# Mutations in a nanobody designed against a phage head-tail adaptor

A surface rich in lysine and arginine is an awkward one to bind, because these flexible side chains combine greasy stems with charged tips that must stay solvated or find a partner. The site considered here, on the phage head-tail adaptor from Clostridium perfringens, presented such residues along a strand flanked by largely polar loops. Nothing was measured: all structures and effects on binding were computed.

Target sequence, possibly a single domain: MKINPRELRYTIEIKRLVKADSSLKDDEYKVIRKCKAKVKMLGGNEFIKADAVNLKQTANFIIRRSKQYTPQNTDIIIFRGKQFNIDYINELPDIGDYIELRGVII

Starting nanobody: QVQLVESGGGLVQAGGSLRLSCAASGSVSSIYEAGWYRQAPGKQRELVAAISSGGSTNYADSVKGRFTISRGNAKNTVYLQMNSLSVEDTAVYYCAAHVILLTDDPDDLIFPKYWGQGTQVTVSS

Modelled complex:
Amino acid sequence: MKINPRELRYTIEIKRLVKADSSLKDDEYKVIRKCKAKVKMLGGNEFIKADAVNLKQTANFIIRRSKQYTPQNTDIIIFRGKQFNIDYINELPDIGDYIELRGVII
Amino acid sequence: QVQLVESGGGLVQAGGSLRLSCAASGSVSSIYEAGWYRQAPGKQRELVAAISSGGSTNYADSVKGRFTISRGNAKNTVYLQMNSLSVEDTAVYYCAAHVILLTDDPDDLIFPKYWGQGTQVTVSS
């Protein structure tokens, strides 16, 4: 897969569950990264042709690799106010300085 | 390389006031959100006050109206103003914060969490 850096033009937030450190707080998802991403929305139009009552919208997110961020399947992506669970992470060397995350809308 | 450094603790008479400071040092752009915690001997650490990225504050019931968390003029500093102190406020006070790291890319923000070393507050009767 070849990545054109100019295609990373949308902003996303990545949240991670942080365990409560007091009785005054519940465990909480907190923003751990905000970055530019290439976003390709999948699913919606591809599934309308059938009785798609159980299908969920998916998206591919391409972000730059950072030494400060290691993706986890339990991380949540926020894009344009929508939340996505991560069900696939691609960090293979063949995509260079980038990470591919597949998200499924919650 | 990033550290949170607390200061302002010490001995104070009941009814008195103290102001604690928490400063982020190292390759830090700013404090994104922060909290003050305390731990008295034999007790679990508890959240005392928190401030969100948007400036919203939250306080433990035991300190409402007496303590105020605030941000400093410098983006890397938060404070805890403690008024009307009592012996029950005696504890080690800790700052914890998610900070924004300084990076090469202003469009790529990363928000790791750090804890300070703690500062002792002792309230005498």

Residues were numbered sequentially along each chain, without an antibody scheme. Each variant was built from, and compared with, the best design at that point, termed the current lead.

## L101N

L101, in the nanobody's CDR3, rested against target Q68. When introduced into this binder, L101N was predicted to impair binding. No reliable pose emerged, so new contacts could not be assigned. The shorter, polar asparagine may have been a poor substitute for leucine's nonpolar surface.

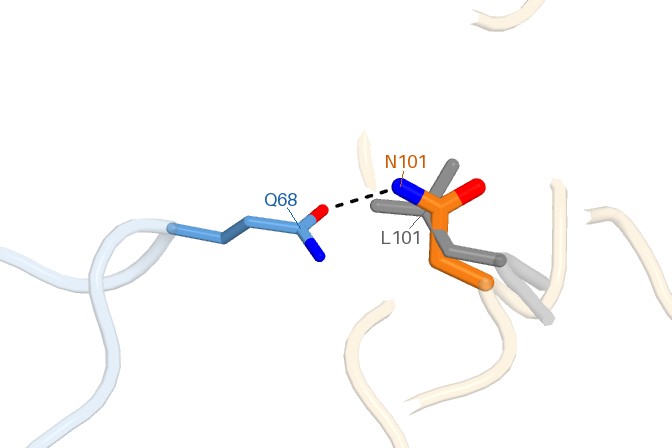
L101N beside target Q68, with the old side chain in gray, the new one in orange and the target residue in blue. Only one of the repeated predictions is pictured each time, with dashes for its possible hydrogen bonds; the text follows the consensus of the predictions, so the two can differ.

## D107W

D107 of CDR3 lay against target K36. The D107W variant was expected to bind the target worse. Its placement on the target was uncertain, but exchanging a small acid for a bulky indole plausibly removed a favorable charge near the lysine or crowded the loop.

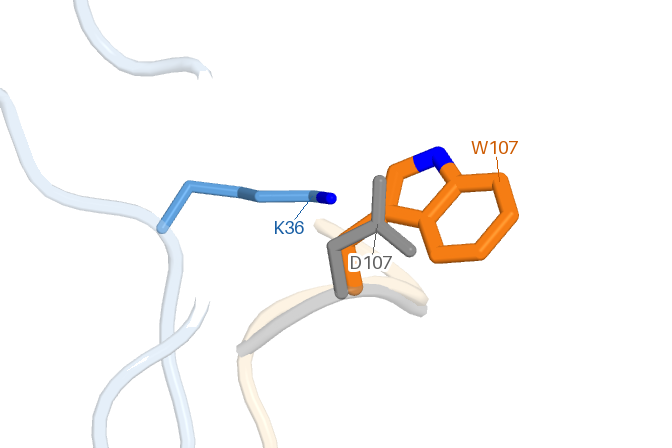
D107W with target K36.

## N58E+L109E

N58 of CDR2 had no persistent target contact, while L109 of CDR3 leaned on target K34 and shared a main-chain hydrogen bond with it. The modelled effect of N58E+L109E was probably negligible, and the starting design remained the current lead. E58 only grazed target K25, and E109 kept the hydrogen bond without the packing. Neither acid formed a salt bridge, which may explain why nearby lysines brought no benefit.

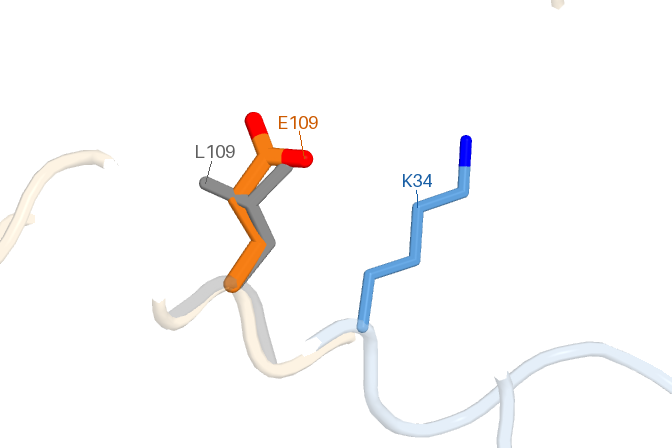
L109E with target K34.

## P112K+K113R

In CDR3, P112 made no lasting contact with the target, and K113 formed a salt bridge with target D21. When modelled, P112K+K113R appeared to enhance binding greatly, and it became the current lead. K112 hydrogen-bonded to target Q68, while R113 preserved the bridge to D21 despite approaching the positive charge of target K30. The new bond, release of proline's backbone constraint or arginine's broader charged group could each have contributed; the two mutations were not tested separately.

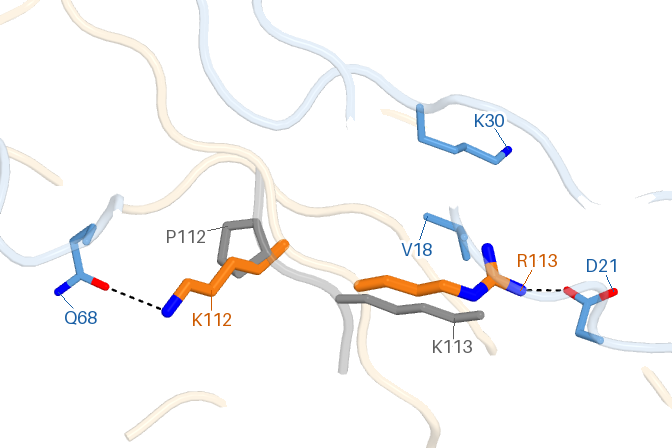
P112K+K113R with target V18, D21, K30 and Q68.

## D108T+R113K

D108 of CDR3 formed a salt bridge with target R33, and binder R113 paired with target D21 near K30. In short, the prediction for D108T+R113K was weaker binding. T108 touched target R33 and C35 without a charge pair, and K113 still bridged to D21. Binder D105 gained a salt bridge with target R64, but binder K112 lost its bond to Q68. The losses presumably outweighed the gain, although neither mutation could be singled out.

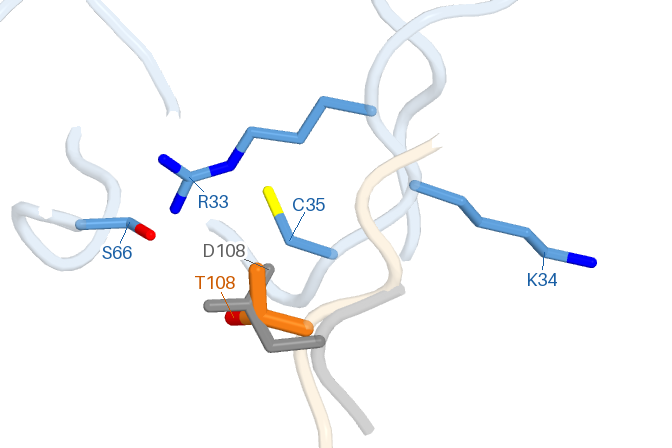
D108T with target R33, K34, C35 and S66.

## D108Q+R113D

Binder D108 and R113, the partners of target R33 and D21, were again replaced together. The D108Q+R113D change was computed to be neutral for binding and was not retained. Q108 hydrogen-bonded to target R33 and S66 and contacted C35, while D113 formed a salt bridge with target K30. Binder H98 gained a bond to the target V31 backbone, whereas binder Y37 and L101 lost hold of target D21 and Q68, respectively. These gains and losses may have roughly cancelled.

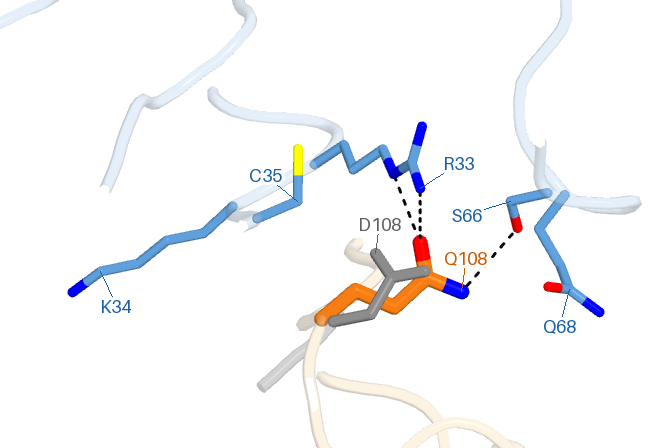
D108Q with target R33, K34, C35, S66 and Q68.

## D107P

Binder D107 still adjoined target K36 in the current lead. Introducing D107P was predicted to impair binding severely. P107 had no stable target contact, although binder H98 bonded to the target V31 backbone and binder D108 met target C35. Like tryptophan, proline removed the acid beside K36, and its ring may also have distorted the loop.

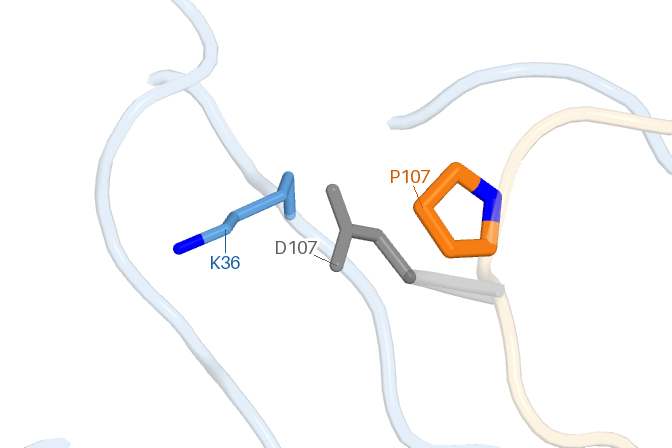
D107P with target K36.

## L109E

Binder L109, which lay along target K34 and bonded to its backbone, was next mutated alone. The L109E variant was expected to bind about as well as the current lead and was not carried forward. E109 gave up the packing but preserved the main-chain hydrogen bond, suggesting that the backbone mattered more than the side chain here.

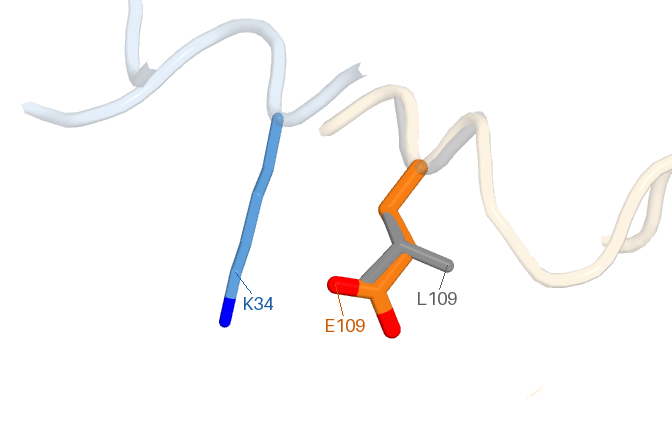
L109E beside target K34.

## D108T+I110V

Binder D108 paired with target R33, and I110 of CDR3 nestled against target R33 and Q68. For D108T+I110V, the calculation indicated a probable large impairment. The complex could not be placed with confidence. Removing the charge and shortening the nearby hydrophobic side chain may together have undermined the hold on R33, but their shares were unresolved.

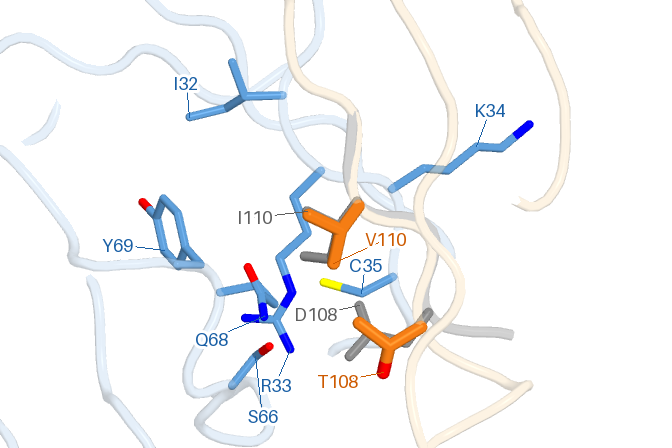
D108T+I110V laid onto the earlier design's pose, with target residues including R33, C35, S66 and Q68.

## D108Q

Binder D108, the salt-bridge partner of target R33, was changed with R113 left in place. As modelled, D108Q appeared to impair binding greatly. Q108 hydrogen-bonded to target R33 and S66 and touched C35, and binder H98 bonded to the target V31 backbone. However, binder L101 and K112 lost contacts with target Q68, as did binder D107 with K36.

Neutral hydrogen bonds seemed unable to replace the charge pair. Comparison with D108Q+R113D implied that R113D had compensated in that background, perhaps by turning repulsion from target K30 into attraction.

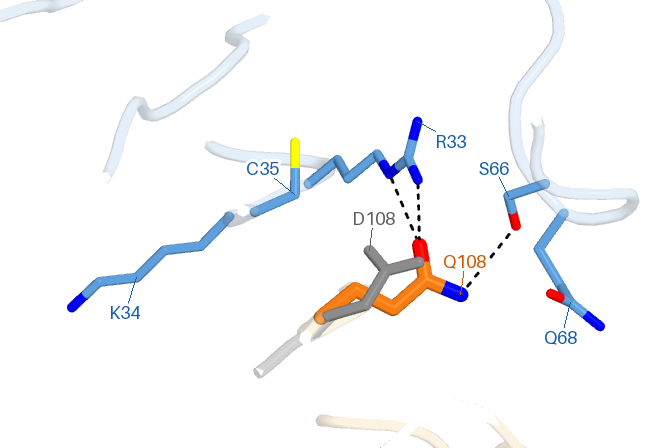
D108Q among target R33, K34, C35, S66 and Q68.

## D107E

Binder D107, next to target K36, was lengthened by a methylene group. In brief, D107E was predicted to make little difference, and the current lead stood. E107 maintained the K36 contact, and framework L47 picked up target L24. Set against the tryptophan and proline results, this suggested that an acid of either length suited the position.

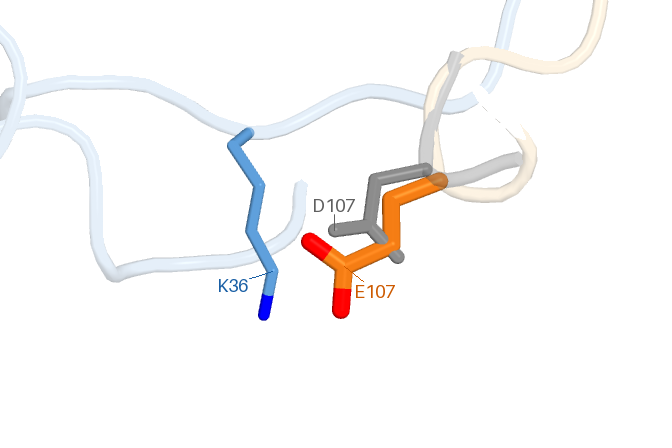
D107E with target K36.

## D108K+F111M

Binder D108 bridged to target R33, while F111 of CDR3 covered target V31, I32 and R33 and shared a main-chain hydrogen bond with I32. The D108K+F111M change sharply reduced predicted binding. No dependable pose was obtained. Lysine could have repelled R33, and methionine could have covered the strand less well, but this variant did not distinguish the two effects.

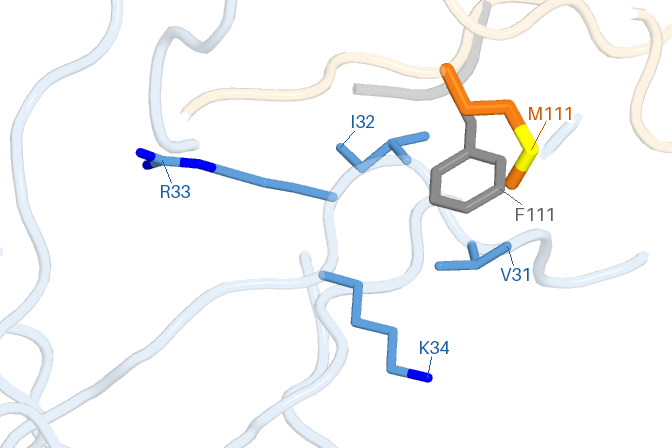
F111M, from the variant laid onto the earlier design's pose, with target V31, I32, R33 and K34.

## F111N

The side chain of binder F111 spanned target V31, I32 and R33. When placed in the current lead, F111N weakened computed binding. N111 retained the backbone bond and packing with I32 and added a hydrogen bond to the V31 backbone, while binder L47 reached target S22 and L24. These additions apparently did not repay the lost aromatic packing over V31 and R33.

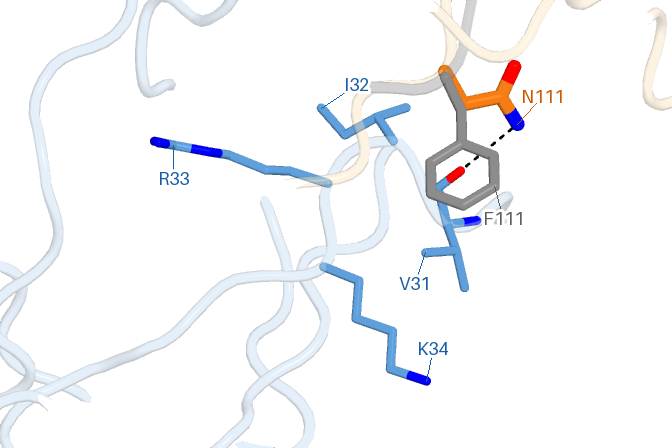
F111N with target V31, I32, R33 and K34.

## F111M

Binder F111, lying across target V31 to R33, was next exchanged for a flexible hydrophobic residue. The F111M variant was expected to bind far worse. M111 kept only its packing and backbone bond with I32. Binder L109 no longer leaned on target K34, although binder D108 gained contact with target C35. Hydrophobicity alone thus seemed insufficient, and both replacements pointed to a need for the broad, flat ring.

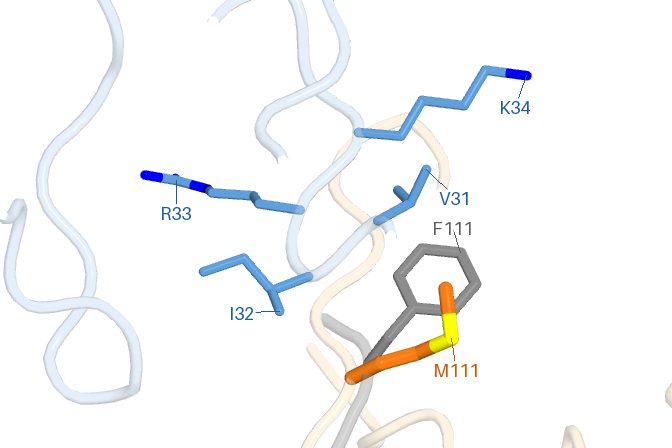
F111M with target V31, I32, R33 and K34.

## H98Q

H98, near the start of CDR3, sat against target K30. The modelled effect of H98Q was a probable improvement, and this variant became the current lead. Q98 hydrogen-bonded to the backbone of target V31, which its flexible amide may have reached with little strain. Histidine had made such a bond in some earlier variants without a net gain, but those carried other mutations and had lost other contacts.

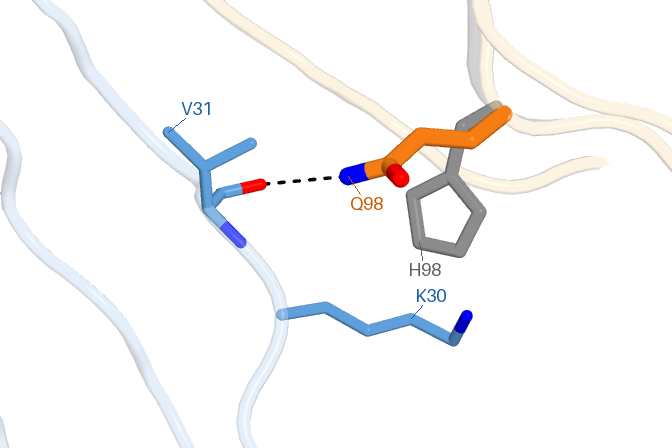
H98Q with target K30 and V31.

## L109Q

Binder L109 engaged target K34 through packing and a main-chain hydrogen bond. Once modelled, L109Q appeared to leave binding essentially unaffected, and leucine was kept. Q109 preserved both interactions. As with glutamate, the tolerance was consistent with a position that contributed chiefly through its backbone.

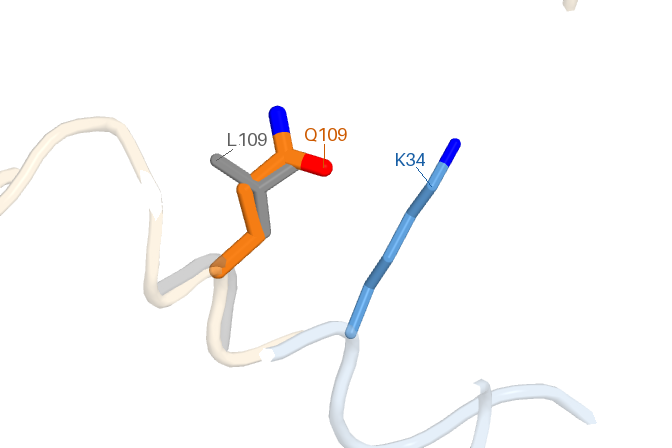
L109Q with target K34.

## D108I+R113Y

Binder D108 paired with target R33, and binder R113 paired with target D21 while lying near the like charges of K25 and K30. Overall, the prediction for D108I+R113Y was poorer binding. I108 rested on target R33 and C35, and Y113 merely brushed K30. Framework Y37 and L47 also disengaged from target D21 and K25, respectively. Losing the salt bridges probably cost more than any relief of repulsion returned.

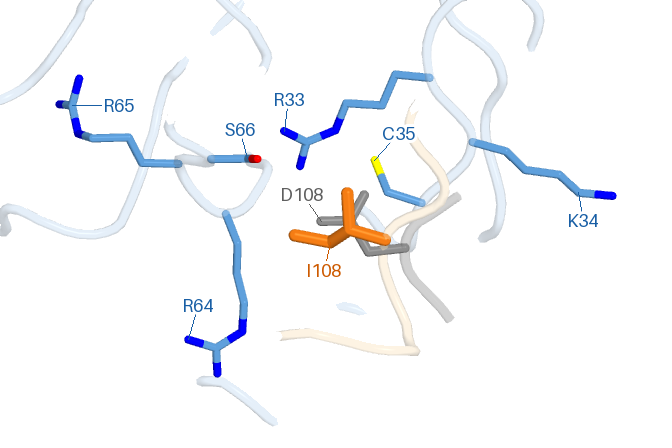
D108I with target R33, K34, C35, R64, R65 and S66.

## Y32M+D108E

Y32 of CDR1 contacted target V31 in the current lead, and binder D108 bridged to target R33. The Y32M+D108E change was computed to hurt binding severely. M32 made no consistent target contact, whereas E108 kept the salt bridge, lay along R33 and hydrogen-bonded to target S66. Binder L47 lost target K25. The missing aromatic contact, a shift imposed by the longer acid, or both could have been responsible.

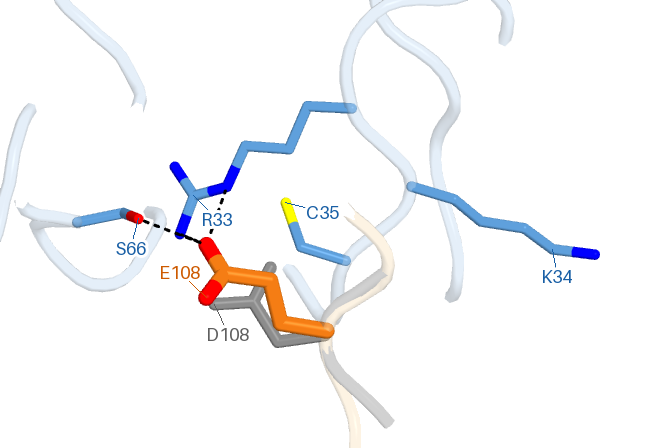
D108E with target R33, K34, C35 and S66.

## H98Q+P112K+K113R and the preferences of the site

The best design overall carried H98Q+P112K+K113R. It was predicted to bind far better than the starting nanobody, and its interface was modelled with confidence.

Final sequence: QVQLVESGGGLVQAGGSLRLSCAASGSVSSIYEAGWYRQAPGKQRELVAAISSGGSTNYADSVKGRFTISRGNAKNTVYLQMNSLSVEDTAVYYCAAQVILLTDDPDDLIFKRYWGQGTQVTVSS

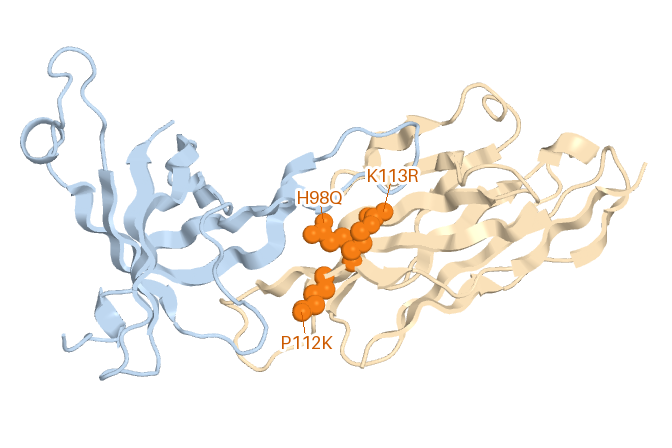
The whole final complex, with the target in pale blue, the binder in pale orange and the side chains changed by H98Q+P112K+K113R as orange spheres.

The predictions favored a CDR3 that ran along the target strand, with the backbones of binder positions 109 and 111 bonded to target K34 and I32. On that foundation they favored phenylalanine at 111 over target V31 to R33, aspartate at 108 opposite R33, and either acid at 107 beside K36. Glutamine was preferred to histidine at 98, facing the target V31 backbone, and leucine to asparagine at 101, facing Q68. Binder K112 and R113, favored as a pair, reached target Q68 and D21. Outside CDR3, binder Y32 covered target V31, binder E33 paired with target K30, and framework Y37, L47 and W115 met the target loop from D21 to K25, although none of these was mutated alone.

Binder position 109 tolerated polar side chains, and aspartate at 113 appeared useful in the Q108 background but was never tried by itself. The predictions disfavored tryptophan or proline at 107, removal of the ring at 111, and uncompensated loss of the charge at 108. At the latter two positions, added hydrogen bonds did not make up for aromatic coverage of the strand or a well-placed salt bridge.